The target is a GIY-YIG domain-containing protein from Prevotellaceae.

Target sequence: MIQVFANMKRPVGLRRIILQQNQQTANMKKNCWVYILKNKTGEFIIGFSLDMDKKFTEISTRKEKLYYLRPFEEPFDGLAHKHLLDSLSQETISFLVQRNREQTEIYKEVFQKTQ

Starting nanobody, numbered sequentially along the chain: QVQLQESGGGLVQAGGSLRLSCTTSGRTSSIFVISWFRQAPGEEREFVGAIPVEYGLTDYADSVKGRFTISRDNAKNTFYLQMNSLKTEDTAVYYCAAQRGYRGRIPEYSDYWGQGTQVTVSS

However plausible they look, the structures and binding effects described here are predictions, not measurements.

## Tyr102 and Arg103

What happens when the binder's CDR3 takes two substitutions, Tyr102 to Leu and Arg103 to Leu?

The variant is expected to be a weaker binder than the start, which remains the reference, the best design so far. Tyr102 lies against target Phe76, Leu79 and Ala80, and Arg103 hydrogen-bonds to target His83. The variant cannot be placed reliably, and this step does not separate the two substitutions.

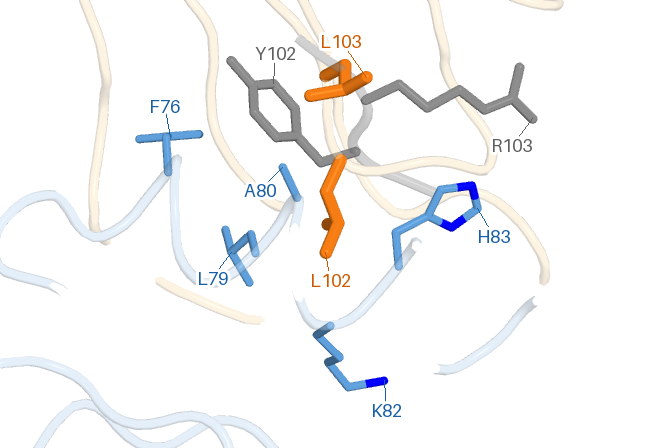
Tyr102 to Leu and Arg103 to Leu, overlaid on the earlier pose, with old side chains gray, new ones orange, and target Phe76, Leu79, Ala80, Lys82 and His83 blue. Only one of the repeated predictions is pictured each time, with dashes for its possible hydrogen bonds; the discussion ignores those that don't recur across predictions.

## Arg103

How does Arg103 to Leu fare alone?

It comes out behind in the prediction. Arginine rests against target His83 and makes a hydrogen bond that a leucine side chain cannot. That loss may be the cost, though the variant's pose is uncertain.

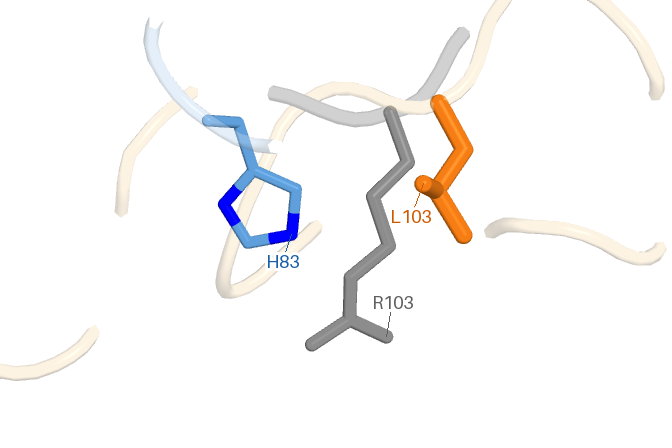
Arg103 to Leu beside target His83.

## Thr58

What does Thr58 to Ser do in CDR2?

It is predicted to be harmful. Threonine only grazes target Phe76, and the serine variant has no dependable pose, so the contacts do not explain the result.

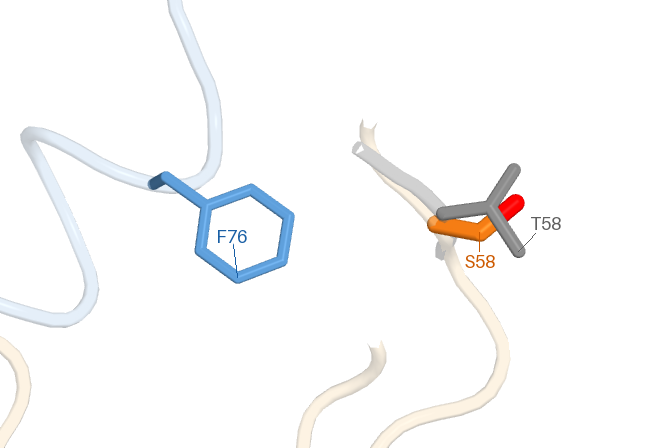
Thr58 to Ser near target Phe76.

## Leu57

And Leu57 to Phe, next door?

This variant is expected to be a much stronger binder and becomes the reference. Phenylalanine keeps leucine's contacts with target Phe48, Leu50, Pro75 and Phe76 and also reaches Leu79. Binder Val33 and Ala50 now meet target Phe76 too. The larger ring probably fills this hydrophobic patch more completely.

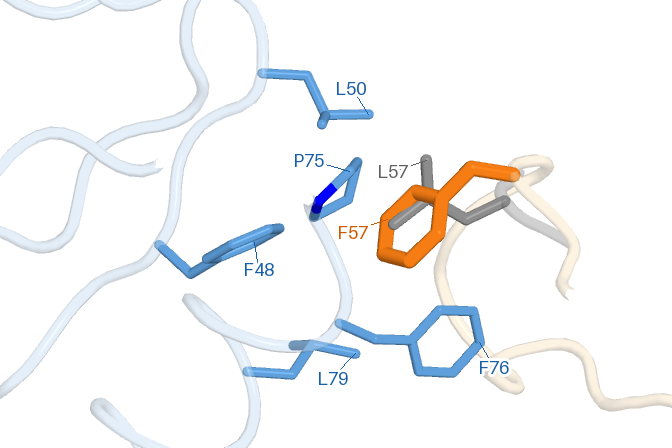
Leu57 to Phe among target Phe48, Leu50, Pro75, Phe76 and Leu79.

## Tyr102

With Phe57 in place, what comes of Tyr102 to Thr?

It falls far behind in the prediction. In this reference, tyrosine leans on target Phe76. Threonine instead touches target Leu79, Ala80 and His83, and binder Phe32 also reaches His83. These additions apparently cannot replace an aromatic ring against Phe76.

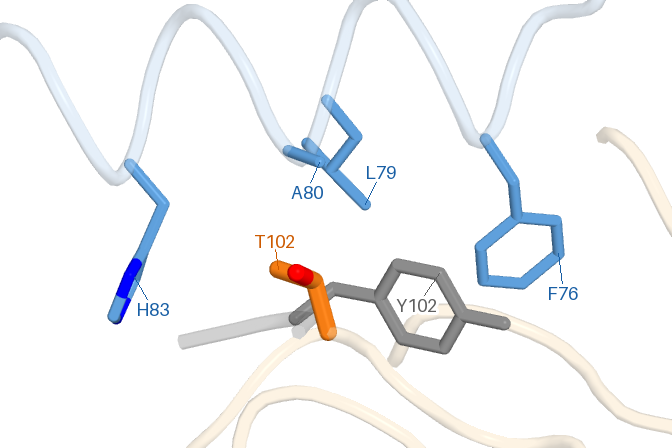
Tyr102 to Thr with target Phe76, Leu79, Ala80 and His83.

## Gly101

What if Gly101 to Val adds a side chain to CDR3?

Weaker binding is expected. Valine sits against target His83, which glycine only brushes, so lost contact is not the explanation. The loop may need glycine's backbone freedom.

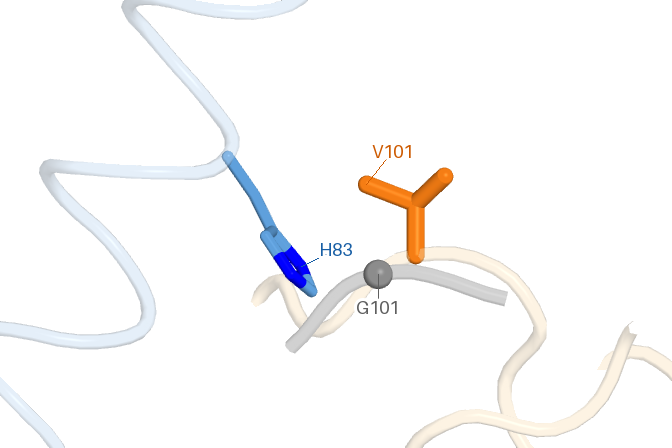
Gly101 to Val beside target His83.

## Tyr102 again

How does Tyr102 to Leu compare with the reference?

It is predicted to be very harmful. The ring that meets target Phe76 is gone, and no reliable pose emerges. Leucine is hydrophobic too, which suggests that this position needs something more, perhaps tyrosine's flat shape or reach.

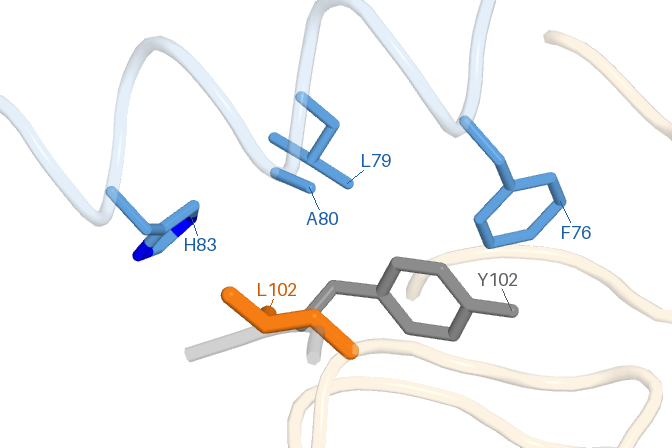
Tyr102 to Leu with target Phe76, Leu79, Ala80 and His83.

## Pro52

What is the effect of Pro52 to Met in CDR2?

A much weaker binder is expected. Proline nestles against target Phe76 and Leu79. A long, flexible methionine may fit these surroundings poorly, but its placement is too uncertain to tell.

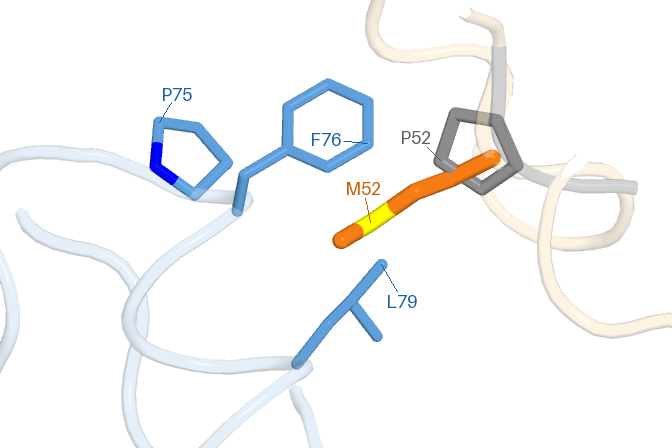
Pro52 to Met, overlaid on the earlier pose, with target Pro75, Phe76 and Leu79.

## Asp59

Where does Asp59 to Tyr, trading a charge for a ring, leave the design?

It comes out far behind in the prediction. This CDR2 aspartate lies against target Phe76. There may be no room for a bulky ring, although no trustworthy pose is available to show it.

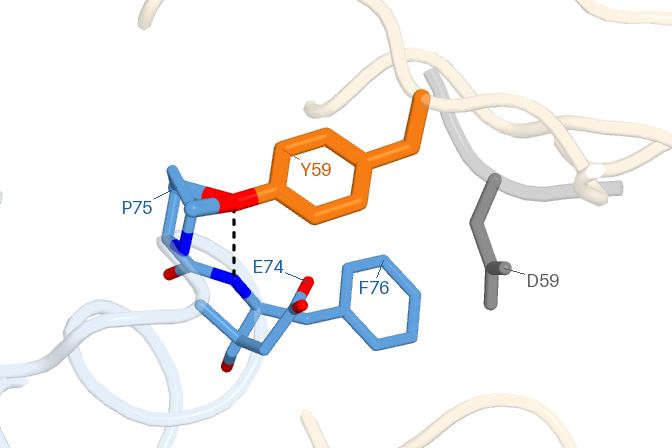
Asp59 to Tyr near target Glu74, Pro75 and Phe76.

## Phe57 and Tyr102

What about Phe57 to Leu together with Tyr102 to Leu?

The pair is predicted to be very harmful. Both original rings touch target Phe76, and without them the binder's position is unresolved. Earlier steps favor the ring over leucine at each position separately, so both losses probably count.

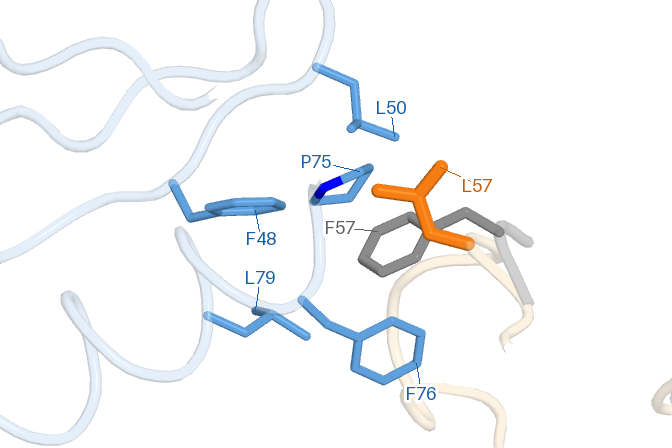
Phe57 to Leu, overlaid on the earlier pose, with target Phe48, Leu50, Pro75, Phe76 and Leu79.

## Phe32 and Pro52

What happens when Phe32 to Gln in CDR1 accompanies Pro52 to Met?

The pair comes out ahead in the prediction, and both join Phe57 in the new reference. Phe32 has no consistent target contact beforehand, and Gln32 only skims target Leu79. Met52 keeps proline's contacts with target Phe76 and Leu79 and adds Phe48 and Pro75. Meanwhile, binder Phe57 gives up target Phe48, Leu50 and Leu79, and binder Asp59 comes near target Glu74, another negative charge.

Since Met52 alone is predicted to be very harmful, its effect seems to depend on position 32. Gln32 is not tried alone, so its independent worth is unknown.

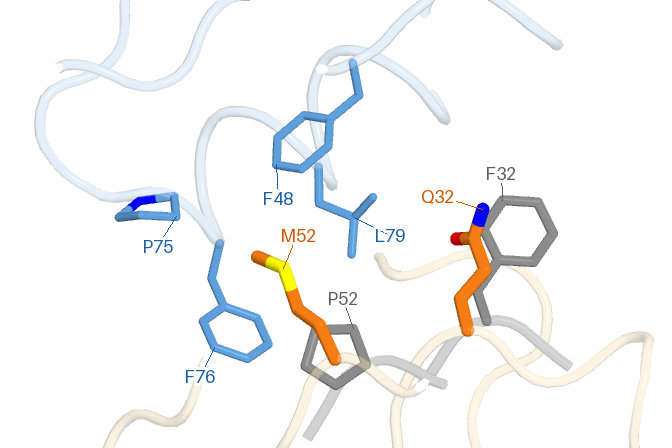
Pro52 to Met and Phe32 to Gln with target Phe48, Pro75, Phe76 and Leu79.

## Ile51

Does moving a side-chain branch, with Ile51 to Leu, make a difference?

The variant is expected to be a weaker binder. Either residue makes only glancing contact with target Phe76, so the interface offers no explanation. Isoleucine may help support CDR2 from within the nanobody.

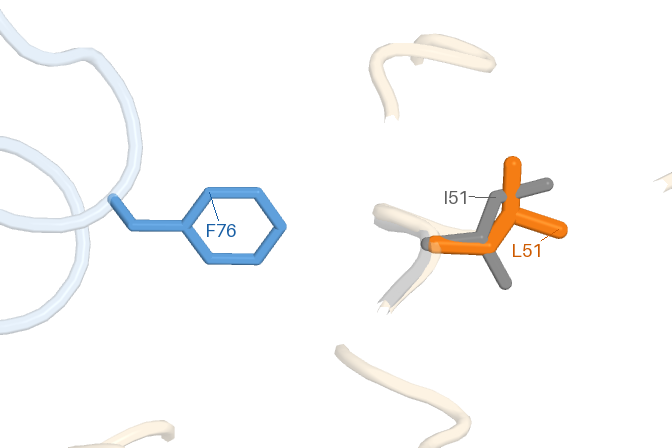
Ile51 to Leu near target Phe76.

## Ile51 again

How about a larger residue, with Ile51 to Phe?

This lands far behind in the prediction, without a credible pose. Isoleucine hardly reaches target Phe76, so the ring may be disturbing the binder's own packing.

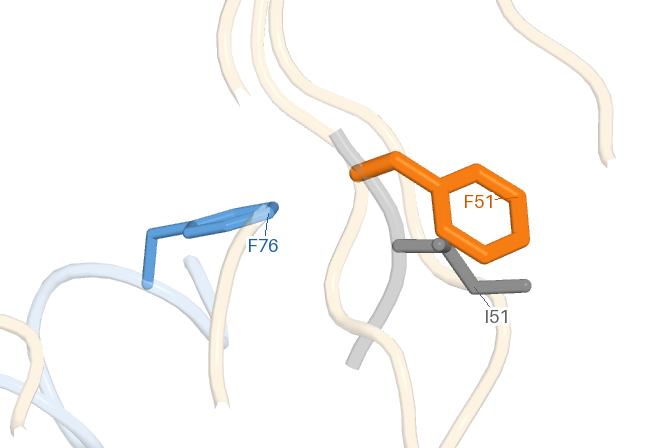
Ile51 to Phe near target Phe76.

## Met52

What follows from shortening Met52 to Ser?

It is predicted to be harmless but no improvement, so the reference keeps Met52. Serine loses target Phe48 and Pro75 and only brushes Phe76 and Leu79. However, binder Phe57 regains target Phe48 and Leu50, which may compensate. Positions 52 and 57 appear to share the job of covering this patch.

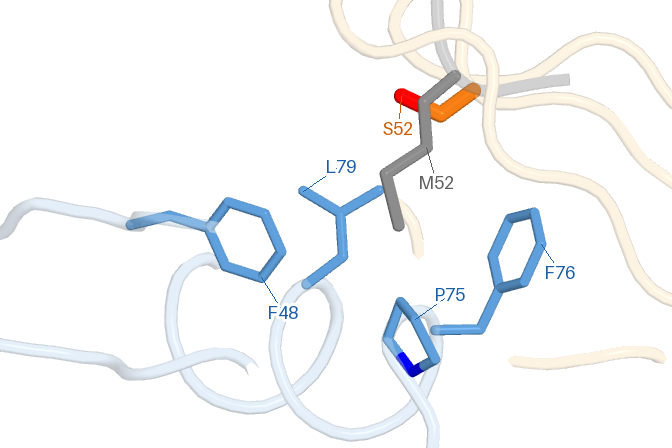
Met52 to Ser with target Phe48, Pro75, Phe76 and Leu79.

## Tyr55

What does Tyr55 to Ala do in CDR2?

Binding is expected to be much weaker. Tyrosine hydrogen-bonds to the backbone of target Phe48, a strand residue, and lies against Phe48 and Leu50. Alanine keeps only a faint touch on Leu50. Binder Asp59 no longer sits near target Glu74, but any relief from repulsion seems too small to offset these losses.

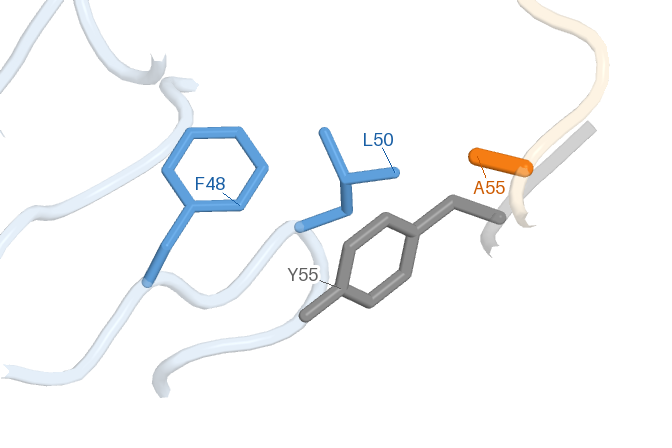
Tyr55 to Ala beside target Phe48 and Leu50.

## Val33 and Tyr102

How do Val33 to Ile and Tyr102 to His fare together?

They are predicted to be very harmful. Val33, in CDR1, touches target Phe76, while Tyr102 covers target Phe76, Leu79 and Ala80. Isoleucine might crowd the site, or the smaller, more polar histidine might cover it poorly. The pose is uncertain, and neither substitution can be singled out.

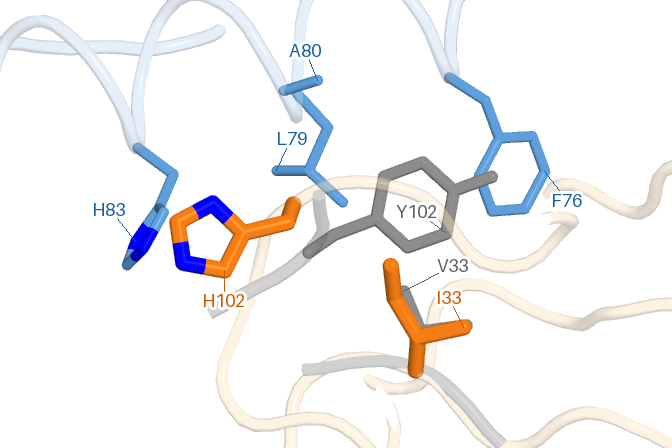
Tyr102 to His and Val33 to Ile, overlaid on the earlier pose, with target Phe76, Leu79, Ala80 and His83.

## Phe57

With Met52 nearby, what is the result of Phe57 to Leu?

It comes out behind in the prediction. Phenylalanine contacts target Pro75 and Phe76, whereas leucine contacts Leu50 and Pro75. Binder Tyr55 also loses its hydrogen bond to target Phe48, and binder Asp59 is no longer close to target Glu74. The ring may both cover Phe76 and help position Tyr55.

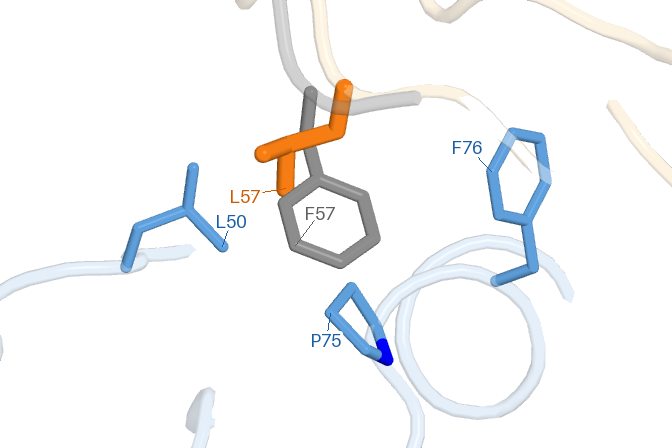
Phe57 to Leu with target Leu50, Pro75 and Phe76.

## Tyr55 and Tyr102

What if Tyr55 to Phe is paired with Tyr102 to Leu?

A much weaker binder is expected, and its placement is unclear. Phe55 lacks the hydroxyl that probably bonds to target Phe48, and Leu102 has no ring to lay on target Phe76, Leu79 and Ala80. Leu102 alone is predicted to be very harmful in an earlier reference, so this step cannot establish the hydroxyl's value.

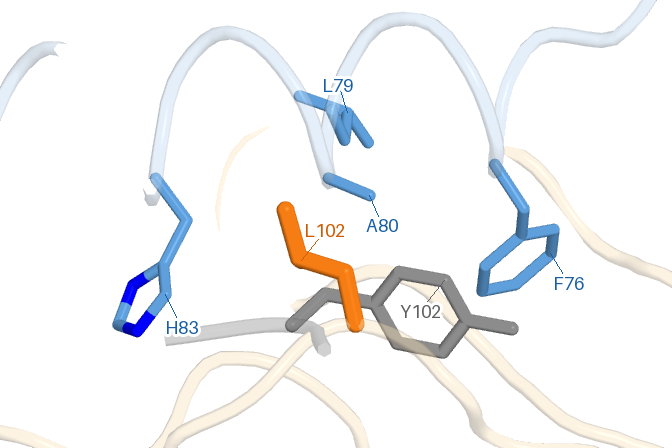
Tyr102 to Leu with target Phe76, Leu79, Ala80 and His83.

## Tyr55 again

How does Tyr55 to Val turn out?

It is predicted to be harmful. Valine still rests on target Leu50 but loses both the packing and the hydrogen bond at target Phe48. Keeping Leu50 may explain why it costs less than alanine.

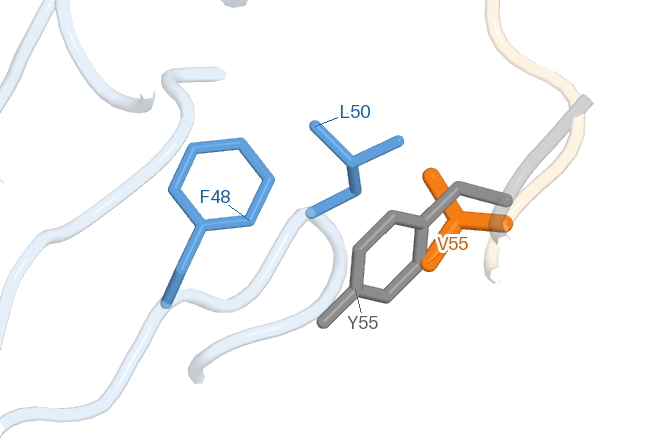
Tyr55 to Val beside target Phe48 and Leu50.

## What the predictions favor

The best design carries Phe32 to Gln, Pro52 to Met and Leu57 to Phe. It is expected to be a much stronger binder than the start, and its interface is modelled with moderate confidence.

Its sequence: QVQLQESGGGLVQAGGSLRLSCTTSGRTSSIQVISWFRQAPGEEREFVGAIMVEYGFTDYADSVKGRFTISRDNAKNTFYLQMNSLKTEDTAVYYCAAQRGYRGRIPEYSDYWGQGTQVTVSS

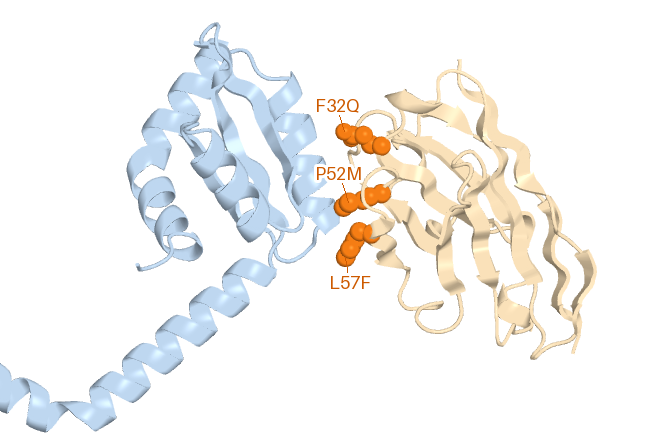
The final complex, with the target pale blue, the binder pale orange and side chains that differ from the start as orange spheres.

The predictions favor a binder that covers the target's hydrophobic helical residues Pro75, Phe76, Leu79 and Ala80 and extends to Phe48 and Leu50. On the binder, that means aromatic Phe57 and Tyr102 against target Phe76, supported by the smaller Val33 and Ala50. Tyr55 supplies a ring and a hydrogen bond at target Phe48, and Arg103 is preferred to leucine beside target His83. Binder position 52 accepts methionine or serine when Gln32 is present.

The predictions argue against giving up the binder's rings at 55, 57 or 102, adding bulk at Asp59 or Gly101, and pairing Met52 with Phe32. They also favor keeping Ile51 and Thr58, where even conservative substitutions come out behind despite scant contact with the target.